Mutations in a minibinder designed against the heptose kinase WapQ

Target, from the eukaryotic-type heptose kinase WapQ of Methylophaga: MIKEVWSASNTEIATKFLDYCPTLESIFDYQATIISKGTQSEVMRFNIEDTGFYIKRYFRTKGLRSHLGYSRLRMEIRNQQRFLRWGLNAAAVIAYGERYRFTHTLKGALVTLAVNNSSNLEDISRNSPELFKNKAWLSQVIKQVAEMARILHEHRFCHNDLFLRNLLIQQNSDQPKLFLIDCPSGCFWFGTFLSKRKVKDIASLDKHASLYLSRTQRLRFLLYYRQSKRLTKSDKRFIRDVLDYSRRKNG

Starting binder, 68 residues: MRVTVKAKDVKVGDEIVVPNEDGEEEVVKVLAVEFQSEEPDMEYVVFFLPEGFGEIQVATNDSVKLEV

Predicted complex (target, then binder):
Amino acid sequence: MIKEVWSASNTEIATKFLDYCPTLESIFDYQATIISKGTQSEVMRFNIEDTGFYIKRYFRTKGLRSHLGYSRLRMEIRNQQRFLRWGLNAAAVIAYGERYRFTHTLKGALVTLAVNNSSNLEDISRNSPELFKNKAWLSQVIKQVAEMARILHEHRFCHNDLFLRNLLIQQNSDQPKLFLIDCPSGCFWFGTFLSKRKVKDIASLDKHASLYLSRTQRLRFLLYYRQSKRLTKSDKRFIRDVLDYSRRKNG
Amino acid sequence: MRVTVKAKDVKVGDEIVVPNEDGEEEVVKVLAVEFQSEEPDMEYVVFFLPEGFGEIQVATNDSVKLEV
């Protein structure tokens, strides 16, 4: 007994996309350049004229989460909608679908609109490292990343994958603009473990950021994140917890 | 009527009180329960809730309000 869903947003862009990819199966039939692979998914770039799309294909999974409708695809879509509702930027969802059989997802796809003139921070660090030396640009990025993390954590939401590759920067004429991508594992924490999970999120960012940021820039990040003008006793305790987590994880 | 229990004692089908995205308390039915452990000393419960809430994580010994 197999069930299948293929849903698209009610937009002109989604209609145009469906002319090329009318079914979930058509996503898996196209030859396209694979631009990244994970253990349970891969990402492809797809273009229709001047419009770019990212297609994330999800492979077979099983277990309690998939059986209850909590597949990685559905969690990623739900988290992306949360980001938009909370006032964060995320790539627009164009289409999505799943083929489901009893206790597991057989295949799935998520199609998002490409953000023009954008790269993730990991690729920027490798391909355009001079931007990390541009203090004005970097100050804007630090502020936006810190405010994004604060908004997530104020909702008791922990991303669990706050790495540079999941932070997309759009370069337009005015200033860099941060977009969040790829959050299949983010979830809510209530109670006493919430603070530990916030520390883990920030330590994940700091692991790579410490390679590029000065001590002053990392302090500026923290002050934006905590909404503090000066370090409080609580802020210093949080810093210690982040550094201790980073030492254990990295050391 | 509301009673307080430890998260580890919540069962499938119980109704728990959780804040929604607006911070307002809502009563929701627990669809499934999963126990998880991470080192060191992080034992927690995952509650699978209706679509609008998704899943939440709570330490096994933390308090949760039940609607009875």

The site on the target comprises an aromatic-rich loop running from C187 to T192, the adjoining F193, and Y70 in another loop. Nearby target helices supply the basic residues R65, R78, R82, R85, K196 and R197. All structures are computed, and each mutation's effect is inferred from a model's assessment of the interface rather than measured.

The first mutant carries F53W, at a binder loop residue whose backbone hydrogen-bonds to target R82. Predicted affinity rises, and this becomes the working design. The tryptophan keeps that bond and also rests against target F190, so its larger ring probably buries more nonpolar surface.

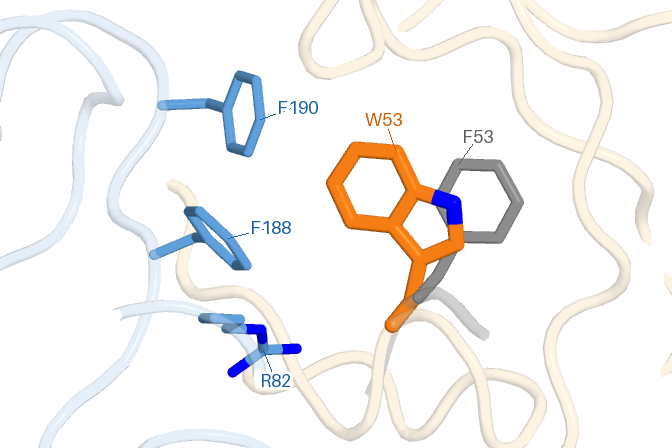
F53W with target R82, F188 and F190; the old side chain is gray, the new one orange and target residues blue. The close-ups each come from a single predicted structure, whose polar contacts are dashed; a bond that most other predictions lack is treated as absent in the text.

The next mutant combines F48M, V58Y and D62E. Binder F48 lies against target R65, L68 and Y70, V58 grazes target F190, and D62 hydrogen-bonds to target T192. The modelled interface deteriorates sharply, and the mutations are dropped. M48 loses the R65 contact, while Y58 meets F190 and E62 keeps its hydrogen bonds. These contacts do not single out a cause.

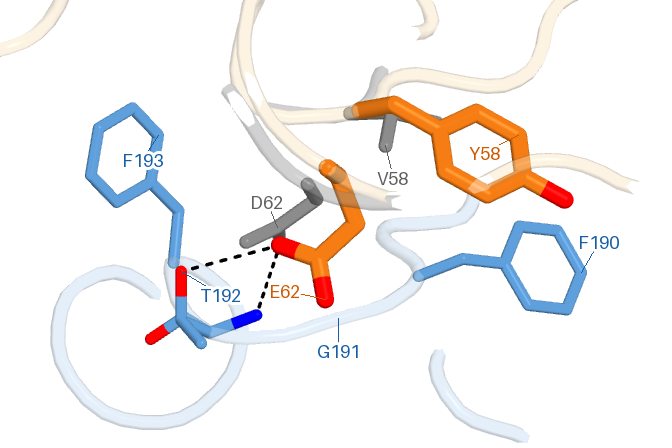
D62E and V58Y with target F190, G191, T192 and F193.

D41N alters a binder loop residue that forms a salt bridge with target K196. Predicted affinity hardly moves, and the working design stands. The asparagine only brushes target F193, suggesting that the bridge contributes little.

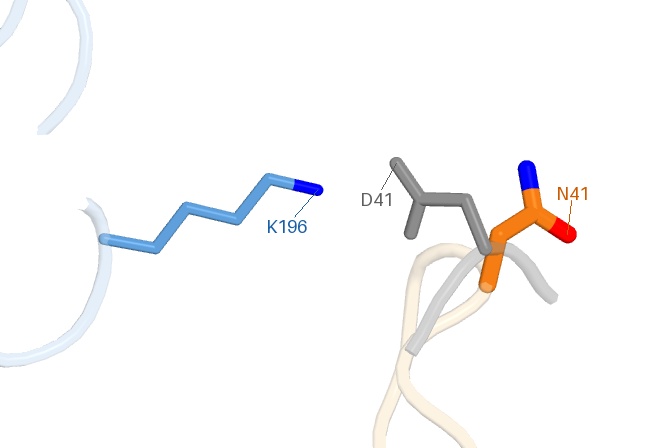
D41N with target K196.

Q57E lies in the binder's fifth strand, where the glutamine touches target C187 and W189 and pairs its backbone with those of target F188 and F190. Predicted affinity falls steeply, so the mutation is discarded. The model cannot place this binder reliably, leaving its contacts unknown. A charge may be costly to bury beside the aromatic loop.

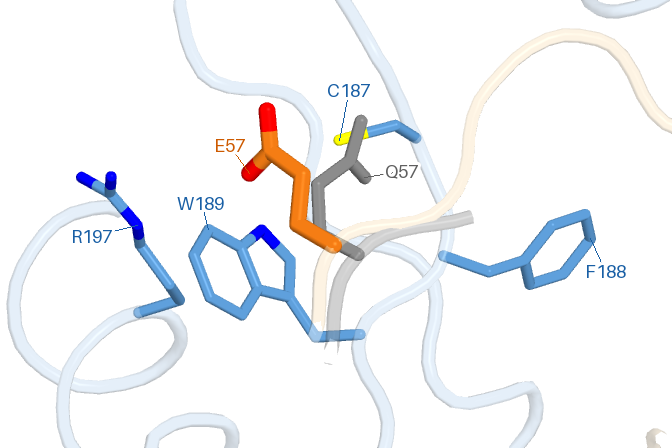
Q57E with target C187, F188, W189 and R197.

Q57N shortens the same loop-facing glutamine by one methylene. The modelled interface improves, and the mutation joins the working design. The asparagine preserves the backbone pairing and the contact with target W189, and adds a hydrogen bond to the backbone of target F188. The shorter amide seems better placed to reinforce the pairing.

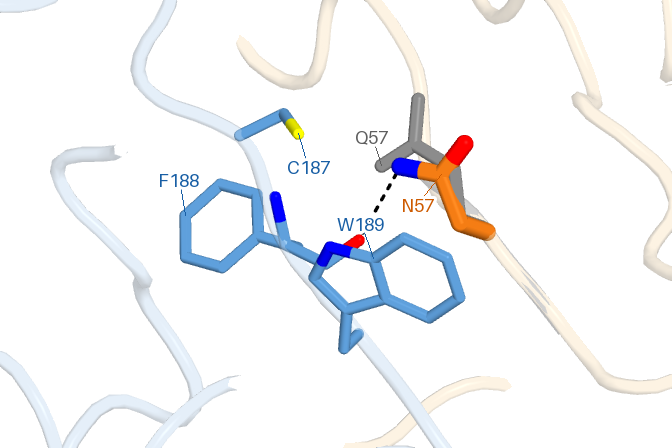
Q57N with target C187, F188 and W189.

S37Q, G52P and A59G come together. Binder S37 has no consistent partner, the G52 backbone bonds to target R82, and A59 touches target F193. Predicted affinity rises, and all three are carried forward. Q37 remains free, P52 keeps the bond, and G59 only skims target F190 and F193. Elsewhere, binder D41 bridges to target K196 and binder D62 meets target G191. Proline may stiffen its loop, but no mutation can be credited individually.

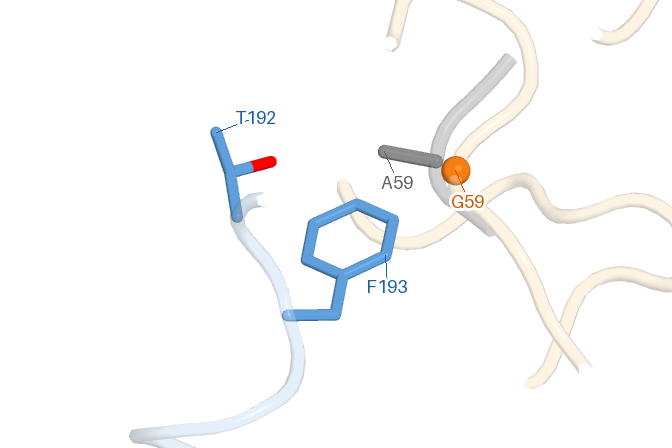
A59G with target T192 and F193.

F48I replaces a ring in the binder's fourth strand that now contacts target R65 and Y70. The modelled interface is about as good as before, and F48 stays. Isoleucine touches target L68, G69 and Y70, while binder W53 loses target F188 and binder E55 loses target M75. The position apparently accepts more than one hydrophobic shape.

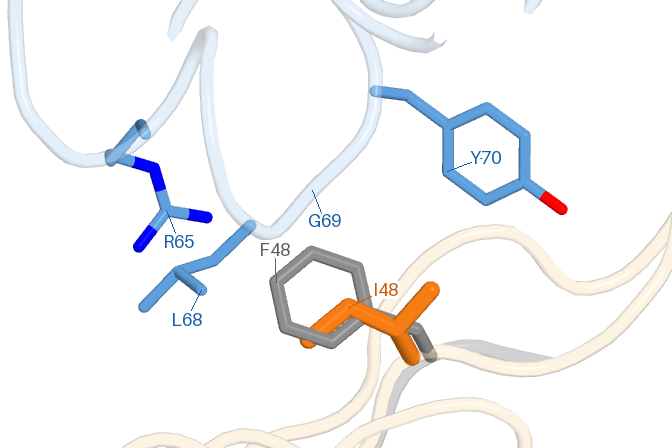
F48I with target R65, L68, G69 and Y70.

Another mutant joins E51W, I56M and N57L. Binder E51 forms a salt bridge with target R78, while I56 packs against target F188 and F190 and N57 hydrogen-bonds to them. A large fall in predicted affinity leaves the working design as it was. W51 lies along target R74, M75 and R78, M56 loses F188, and L57 retains the backbone pairing without the extra hydrogen bond. Binder W53 also leaves both target phenylalanines. A looser hold on the aromatic loop is plausible, although the three effects cannot be separated.

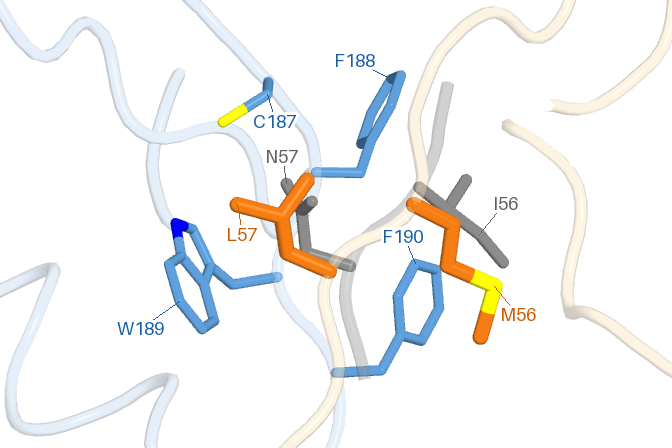
N57L and I56M with target C187, F188, W189 and F190.

I56R changes only the fifth-strand isoleucine that sits against target F188 and F190. The modelled interface deteriorates, and I56 is kept. Arginine still reaches both rings, but binder W53 loses them, so a long, charged side chain probably disrupts this hydrophobic cluster.

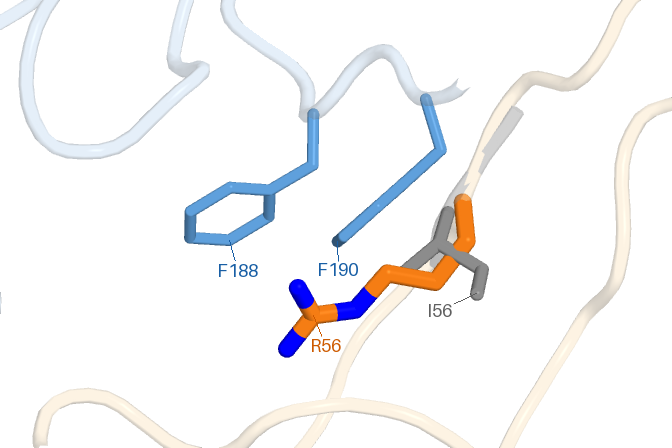
I56R with target F188 and F190.

L31R, E51D and E55D alter a binder leucine that grazes target Y70 and two glutamates paired with target R78 and R65, respectively. Predicted affinity holds level, and none is adopted. R31 hydrogen-bonds to Y70, and both aspartates keep their salt bridges, although D55 lacks the glutamate's contact with target M75. Flexible arginines may accommodate either length of acid.

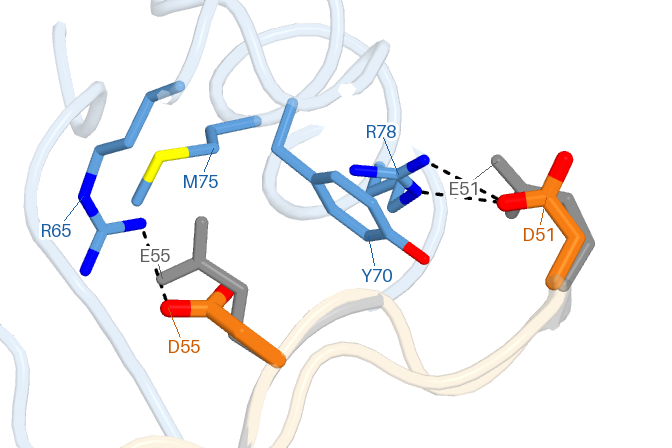
E55D and E51D with target R65, Y70, M75 and R78.

E38T replaces an acid in the binder's third strand that bridges to target R197 and K200. There is little change in predicted affinity, and E38 remains. Threonine scarcely reaches R197. The bridges may repay little more than the cost of taking their charges out of water.

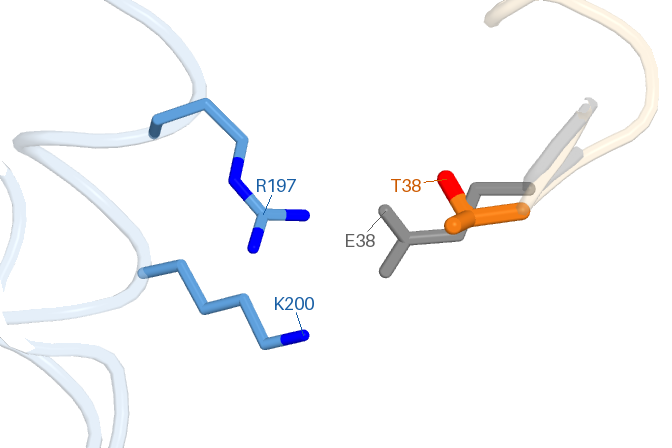
E38T with target R197 and K200.

E51R reverses the charge of the binder loop residue paired with target R78. Predicted affinity falls, and the mutation is set aside. The two arginines now lie close together, making repulsion the likely reason.

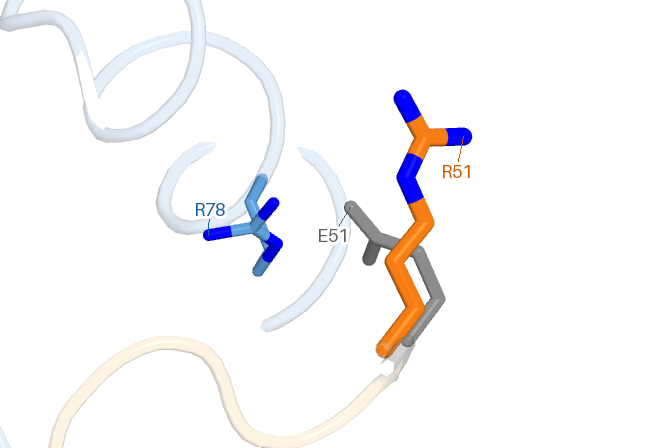
E51R with target R78.

D62H changes the binder loop aspartate that touches target G191 and T192 and hydrogen-bonds to both the backbone and side chain of T192. The modelled interface deteriorates, so D62 stays. Histidine keeps only the G191 contact, presumably because its ring cannot reproduce the bonding geometry of the carboxylate.

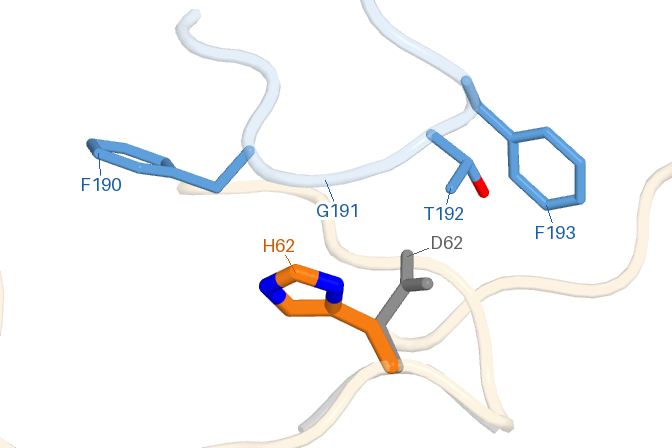
D62H with target F190, G191, T192 and F193.

E21K, E43L and E51L are tested together. Binder E21 bridges to target R85 and hydrogen-bonds to target W86, E43 brushes target F193, and E51 pairs with target R78. Predicted affinity is essentially unchanged, and the working design is retained. K21 moves to target H155, L43 still brushes F193, and L51 rests against R78. The backbones of binder P19 and N20 gain bonds to target R156, and binder E39 pairs with target K249, while binder E55 loses its bridge to target R65. Gains may offset losses here.

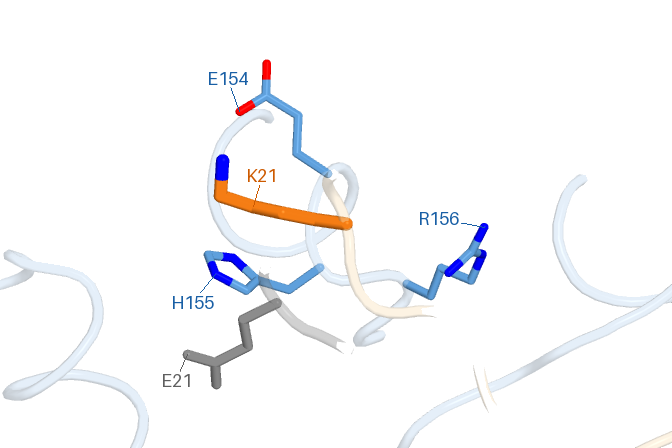
E21K with target E154, H155 and R156, with the old binder laid onto the new pose.

E21D shortens the binder loop acid that engages target R85 and W86. The modelled interface neither improves nor deteriorates appreciably, and E21 is kept. Aspartate maintains both interactions and also touches target H155, so the two acids appear interchangeable.

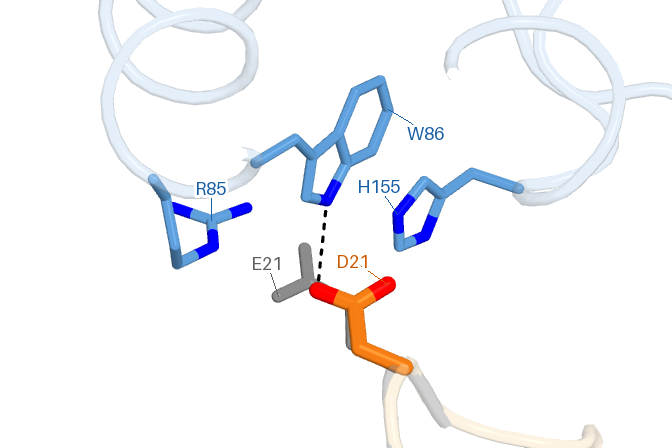
E21D with target R85, W86 and H155.

D62L puts a nonpolar side chain in place of the aspartate bonded to target T192. Predicted affinity falls sharply, and the mutation is not taken up. Leucine contacts target F190 and G191 but makes neither hydrogen bond. The new packing probably cannot compensate for leaving the polar groups of T192 without their partner.

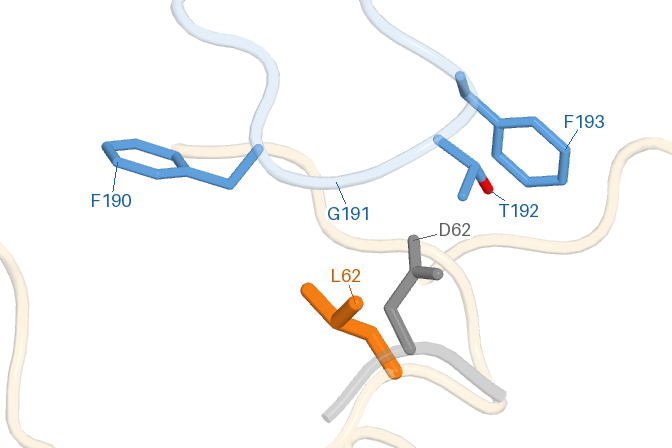
D62L with target F190, G191, T192 and F193.

The best design overall carries S37Q, G52P, F53W, Q57N and A59G. Its interface is modelled with confidence, and its predicted affinity is far above that of the starting binder.

Final binder: MRVTVKAKDVKVGDEIVVPNEDGEEEVVKVLAVEFQQEEPDMEYVVFFLPEPWGEINVGTNDSVKLEV

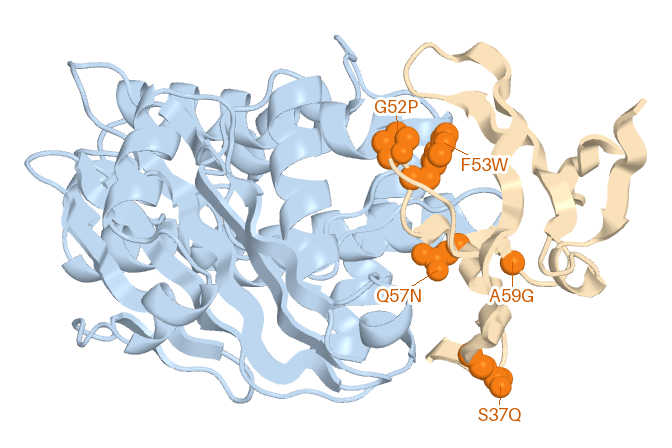
The final complex, with the target pale blue, the binder pale orange and side chains that differ from the start as orange spheres.

Against this target, the predictions favor a binder that pairs a strand with the backbone of target F188 and F190 and covers their rings. In the binder, that means a short neutral amide at position 57, a hydrophobic residue such as isoleucine at 56, tryptophan at 53, and aspartate at 62 to hydrogen-bond with target T192. Binder Q37, P52 and G59 are favored as a set, and position 48 accepts phenylalanine or isoleucine. The salt bridges from binder positions 21, 38, 41, 51 and 55 appear more negotiable, although some are removed only alongside other mutations. The predictions argue against glutamate at 57, arginine at 56, a positive charge at 51 facing target R78, and side chains at 62 that give up the hydrogen bonds to target T192.